Student: Which surface of the target, a stress-response A/B barrel domain-containing protein from Aspergillaceae, does this nanobody cover?

Target: MTIIHIVMFKFRPEVTEDHRDSIIQDLKAMKAMDCVKGHRLVVGGPSINTPPERSKGFQVTLLSFHENIAELQKYRDSDEHQSITRTRIFPHTEDLLRFDFEVAPEDEYMWSFHDQVVGK

Starting nanobody: QVQLVESGGGLVQAGGSLRLSCTASGRTSSIDFMAWFRQAPGKEREFLATVELSGGRAYYMDSVKGRFTISRDKGKNTVYLQMDSLKPEDTAVYYCTAIRIGYGFKHYWGQGTQVTVSS

Here is the predicted structure of the unmutated complex.
């Protein structure tokens, strides 16, 4: 079953916007790994909630797709992921939330929507 | 609930070496990583290196890779930063930190120790 991997980040107060943008680029680069299903990994933020307190201070979210639990484990265990998390993420993080789950068969359409790539 | 005490800072000549120590006390069994940061006068705080307490695997920023070595003393809740080939630009306050990942993320900070590298 497809796995959805979700991490939300609350960065420490001293992390500047430029530093956060750099971290976001490091996170986005991980979509290139083969263990990311269809290379589908998105990083977004800030939250568009109003008032902003609804996001409980979390500023950035990563969402990625993995073919199964074994592929998610390859992602987590990869040298790329471990280096980025240990050097770019954890040292600058005040809090994070991880929530991974299996996609029910009736919901598989959510990730496999038609590819409407124009010019590619 | 975790207290960190750095030691080993001081004055050293360029090209010299210095070893920093940091001892953690309190509820240390939940700590996953210990790390070193530094802050030079007028500069932003800079992450240097981290070590995983369970396995001893270390990770370094490129700026210190090859010159600095982080290590841990299993059973004593102590980590070290061995600093070799020191340069005047390494002059900073060095901070020990501890990071809990599981059972609620937490980042603990020491008070810092001064390192001064003279030319």

Tutor: It covers a helical stretch from D79 to F90, the loop from P91 to T93, the strand after it, and nearby R12. Numbering is sequential along each chain, rather than by an antibody scheme. All structures and binding effects here are computed, and none is an experimental measurement.

Student: With the starting nanobody as our baseline, what does R57S/H107R do?

Tutor: R57 in CDR2 forms a salt bridge with target D79 and a hydrogen bond with Q82, while H107 in CDR3 rests on target P91. Predicted binding is reduced, and the variant has no reliable placement. Serine cannot supply that bridge, which may matter, though either substitution could be responsible.

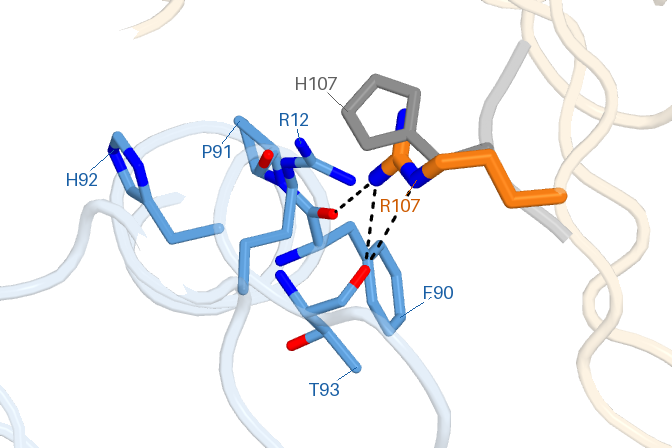
H107R beside target R12 and F90 to T93, with the old side chain gray, the new one orange and target residues blue. Throughout, dashed lines are the polar contacts of just the one model drawn; the text goes by what most predictions agree on, which may be fewer bonds.

Student: What about F33W/Y59T?

Tutor: F33 in CDR1 lies against target R86 and F90. Y59 in CDR2 lines Q82, S83 and R86, hydrogen bonding to Q82. This is a much poorer predicted binder, with no trustworthy pose. Tryptophan may crowd the site, and threonine probably covers less of the helix.

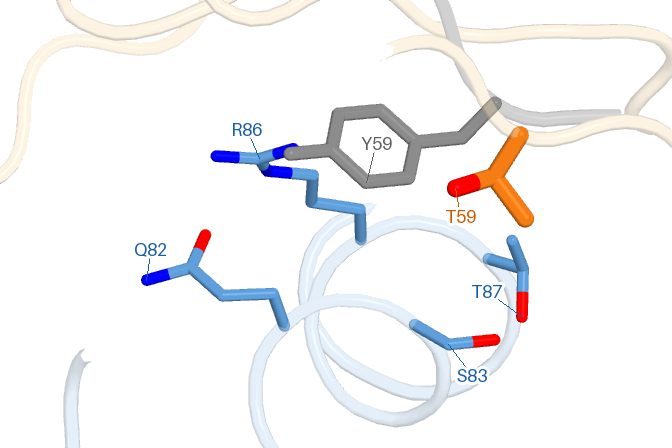
Y59T with target Q82, S83, R86 and T87.

Student: How does E52D/S54D/I101V fare?

Tutor: In CDR2, E52 only grazes target R86 and S54 has no stable partner. I101 in CDR3 contacts target F90. Predicted affinity increases, making this the baseline. D52 forms a salt bridge with R86, V101 keeps F90, D54 remains unengaged, and binder Y59 adds target T87. The shorter acid may position its charge better, although the three substitutions share the credit.

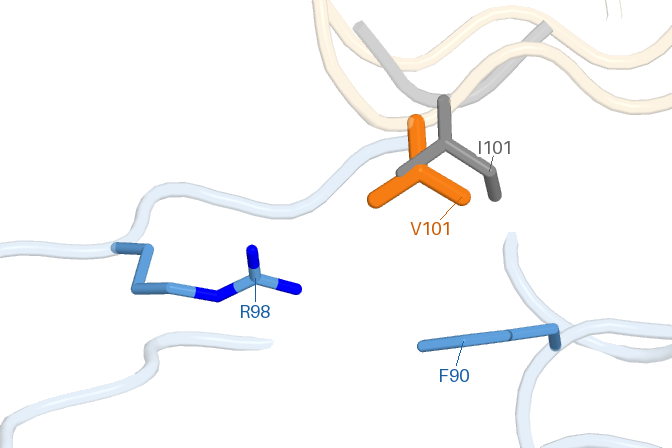
I101V with target F90 and R98.

Student: And G102S/F105T, both in CDR3?

Tutor: G102 makes no lasting contact, whereas F105 spreads across target F90 and T93 through L96. The predicted effect is positive, so both carry forward. S102 has no steady partner, and T105 touches E94 and D95, hydrogen bonding to D95 through its own backbone. Binder R45 gains a salt bridge to target E14, F47 reaches H92, and H107 bonds to the F90 backbone. These gains may outweigh the lost ring and the lost contacts of Y59 with T87 and W109 with R12.

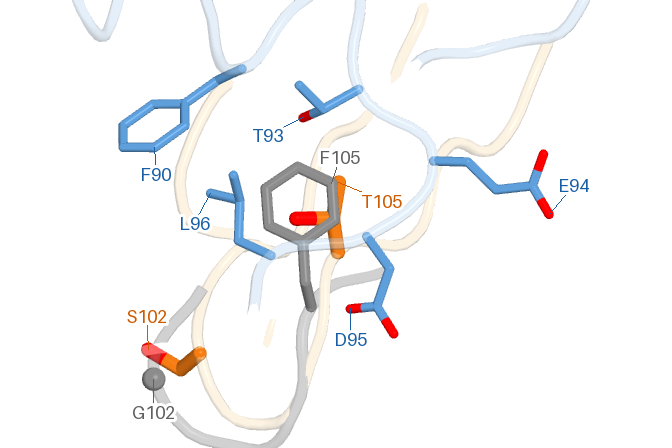
G102S/F105T with target F90 and T93 to L96.

Student: What happens with F33E/Y59L?

Tutor: F33 still meets target R86 and F90, and Y59 lies along Q82, S83 and R86. Predicted affinity decreases sharply, and the model cannot place the binder with confidence. Glutamate might suit R86, but burying a charge beside F90 is probably costly, and leucine lacks tyrosine's broad face.

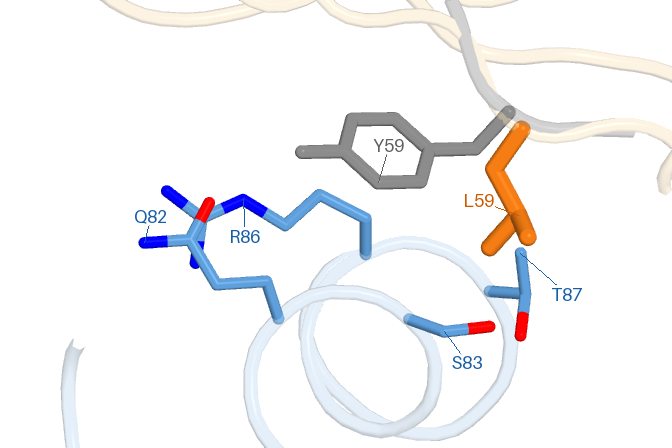
Y59L, laid onto the earlier design's pose, with target Q82, S83, R86 and T87.

Student: Suppose the pair is F33I/T105F.

Tutor: That replaces the ring against target R86 and F90, and the threonine against E94 and D95. The variant is superior by the score and becomes the baseline. I33 keeps both partners, while F105 again spans F90 and T93 through L96. Binder T50 bonds to the R86 backbone and W109 regains R12, though the new contacts of R45, F47 and H107 disappear. Broader nonpolar coverage may help, so the earlier gain need not have come from threonine.

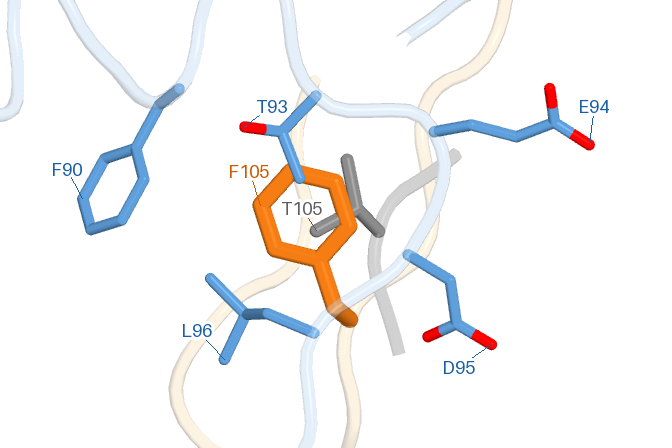
T105F with target F90 and T93 to L96.

Student: Where does D52Y/S102G lead?

Tutor: D52 holds the salt bridge to target R86, and S102 just brushes R98. The predicted effect is strongly negative, with no dependable pose. Tyrosine removes the charge and adds bulk, a plausible cause, though glycine could also loosen CDR3.

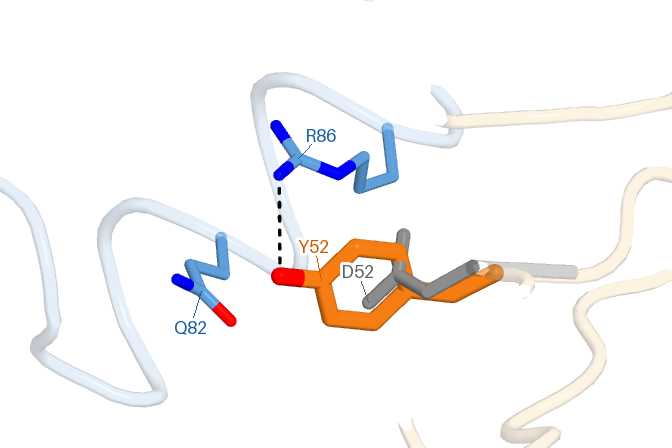
D52Y with target Q82 and R86.

Student: What of T50I/R57E/F105Y?

Tutor: T50 in CDR2 touches target R86 and bonds to its backbone, R57 pairs with D79, and F105 covers F90 and T93 through L96. Predicted binding is greatly reduced. Y105 keeps that coverage and bonds to the F90 and T93 backbones, and H107 also bonds to F90's. However, I50 loses the hydrogen bond, I33 leaves R86, and E57 finds no partner. Like charge probably keeps E57 from D79, and the losses along the helix seem to dominate.

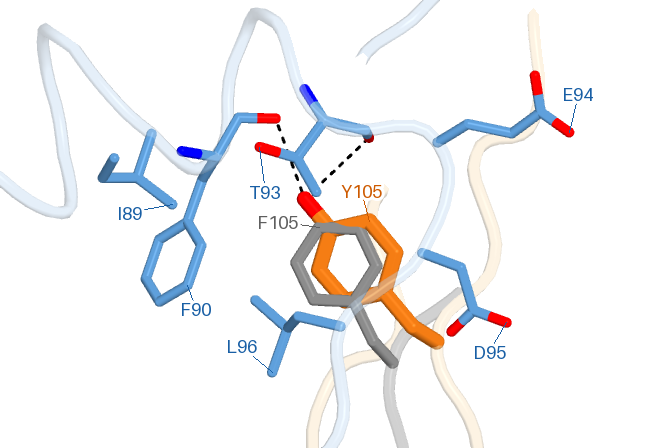
F105Y with target I89, F90 and T93 to L96.

Student: How about I33W/H107L?

Tutor: I33 sits against target R86 and F90, while H107 touches P91 and bonds to the T93 backbone. The variant is far inferior by the score, and its placement is uncertain. Leucine's side chain cannot hydrogen bond, and both variants with W33 fare badly, suggesting limited room there.

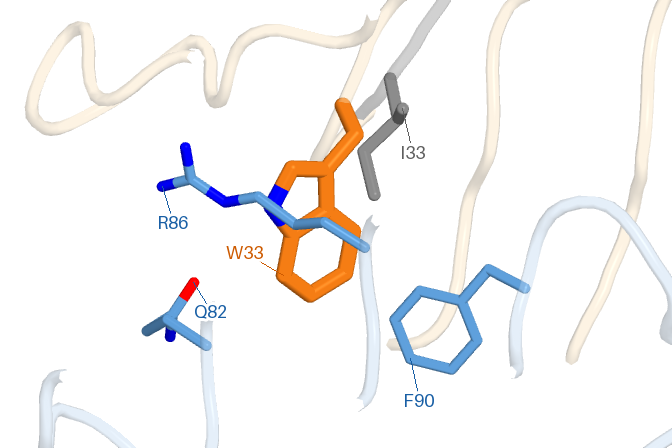
I33W with target Q82, R86 and F90.

Student: What does S102Y/F105R/H107R do to CDR3?

Tutor: It changes the light touch on target R98, the ring spanning F90 to L96, and the histidine at P91 and T93. Predicted affinity decreases steeply. Y102 only skims F90 and R98. Both arginines bond to the loop backbone, but R105 no longer packs against F90 or L96, and R107 approaches the positive R12. Binder I33, I99 and W109 lose R86, F90 and R12 respectively. Added hydrogen bonds apparently cannot offset lost packing and charge repulsion.

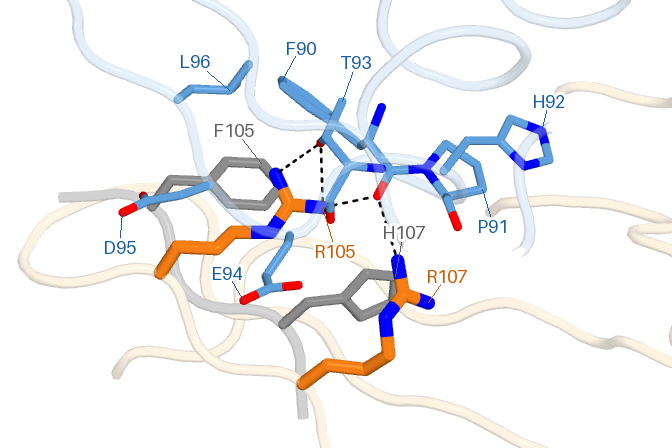
F105R/H107R with target F90 to L96.

Student: And I33L/G55S/H107Q?

Tutor: I33 contacts target R86 and F90, G55 in CDR2 has no regular partner, and H107 meets P91 and T93. This is a poorer predicted binder. L33 keeps both contacts, S55 adds none, and binder F47 gains H92. Q107 only brushes R12, F90, P91 and T93. Losing histidine's hydrogen bond may contribute, but the substitutions are not separated.

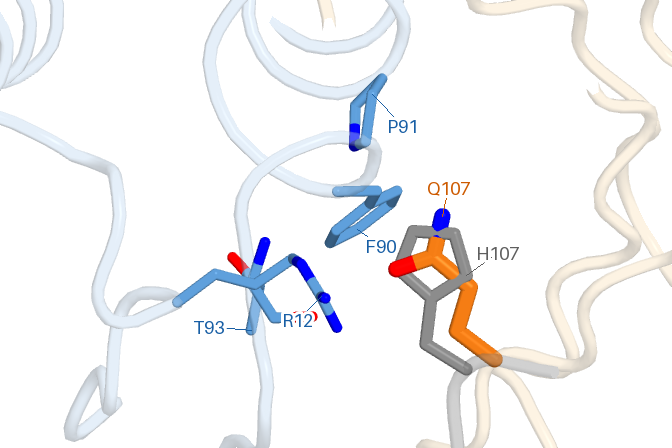
H107Q with target R12, F90, P91 and T93.

Student: What about G104P/H107Q?

Tutor: G104 in CDR3 has no consistent target contact, and H107 again starts against P91, bonded to the T93 backbone. Predicted binding is improved, and this becomes the baseline. Q107 now bonds to the P91 backbone, and framework F37 and F47 gain target H92, although I33 loses R86. P104 has no steady contact either, but it may stiffen the loop. Glutamine's value seems to depend on the accompanying substitutions.

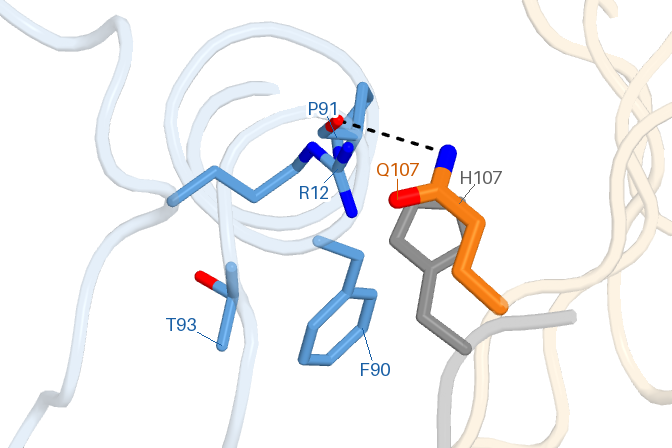
H107Q with target R12, F90, P91 and T93.

Student: How does I99P/V101I compare?

Tutor: Both CDR3 residues lean on target F90, and the backbone of V101 bonds to R98. The predicted effect is negative, by a wide margin. All those contacts persist, so they do not explain the result. Proline might strain the base of the loop.

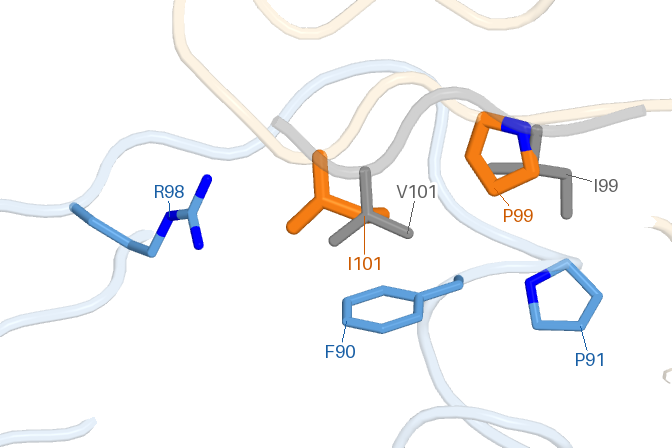
I99P/V101I with target F90, P91 and R98.

Student: What comes of D52K/R57H/I99T?

Tutor: D52 and R57 form salt bridges with target R86 and D79, and I99 contacts F90. The variant is a far poorer predicted binder, and no convincing pose emerges. Lysine would repel R86, histidine is short and mostly neutral, and threonine offers F90 less nonpolar surface, so each could contribute.

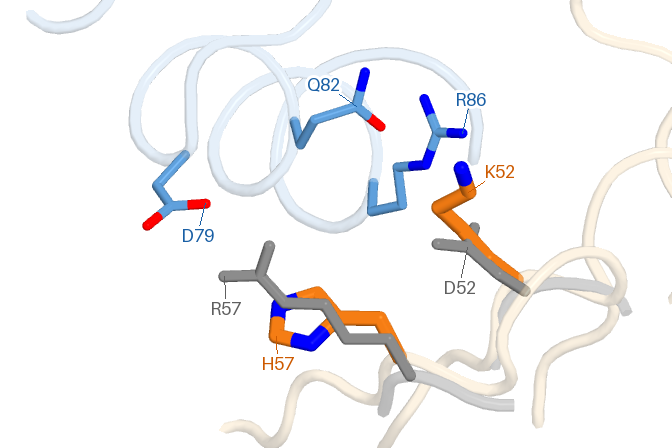
D52K/R57H, laid onto the earlier design's pose, with target D79, Q82 and R86.

Student: And D52N/Y59H/I99V?

Tutor: D52 pairs with target R86, Y59 lines Q82, S83, R86 and T87, and I99 rests on F90. Predicted affinity decreases greatly. N52 touches R86 without a salt bridge, H59 shifts to T87 and R88, and V99 scarcely reaches F90. Binder I33 regains R86, but T50 trades R86 for T87, which F47 loses. Even these modest chemical changes seem to shift the binder along the helix.

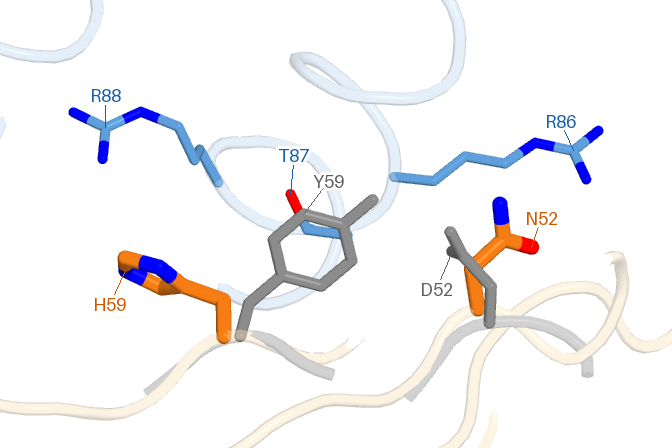
D52N/Y59H, with the old binder laid onto the new pose, beside target R86, T87 and R88.

Student: What does R57E/F105K give?

Tutor: R57 bridges to target D79, and F105 covers F90 and T93 through L96. Predicted binding is much reduced, leaving the pose unresolved. Glutamate probably repels D79. Lysine might seem suited to E94 and D95, but it sacrifices the ring's packing.

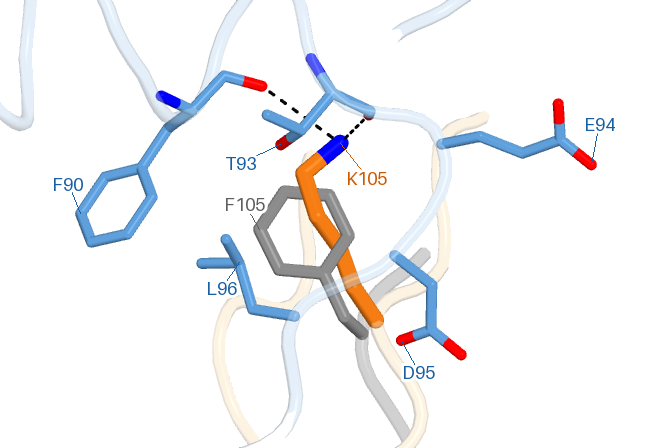
F105K with target F90 and T93 to L96.

Student: Which design is best overall?

Tutor: The baseline reached with G104P/H107Q, which carries F33I/E52D/S54D/I101V/G102S/G104P/H107Q relative to the start. It is a far better predicted binder than the starting nanobody, with a confidently modelled interface.

Its sequence: QVQLVESGGGLVQAGGSLRLSCTASGRTSSIDIMAWFRQAPGKEREFLATVDLDGGRAYYMDSVKGRFTISRDKGKNTVYLQMDSLKPEDTAVYYCTAIRVSYPFKQYWGQGTQVTVSS

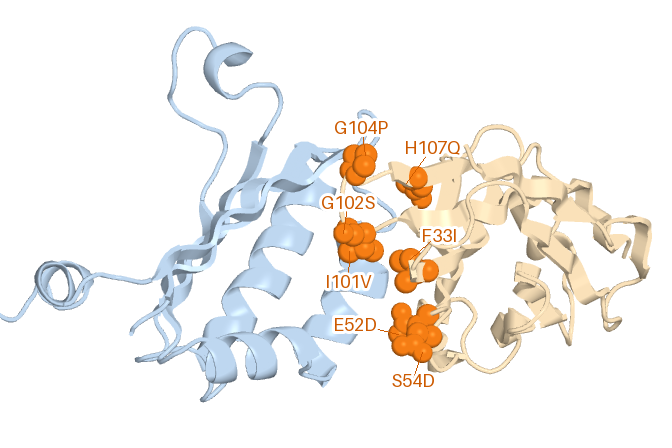
The final complex, target pale blue and binder pale orange, with side chains that differ from the start as orange spheres.

Student: So what does this target want from a binder?

Tutor: Every variant combines substitutions, so individual preferences are inferences. Along the target helix, the predictions favor complementary charges: binder D52 for R86 and R57 for D79. They also favor Y59 lying along the helix and T50 bonding to the R86 backbone.

Around target F90, they favor nonpolar side chains: I33, I99 and V101, with F105 extending onto the strand, although threonine at 105 also appears in an improved variant. Framework F37 and F47 cover P91 and H92, and W109 meets R12. A neutral hydrogen bonder suits 107, with glutamine favored in the company of P104.

The predictions argue against removing or reversing either salt bridge, tryptophan or glutamate at 33, smaller residues at 59 or 99, and positive charges at 105 or 107. Extra hydrogen bonds do not appear to repay lost charge pairing on the helix or lost packing around F90.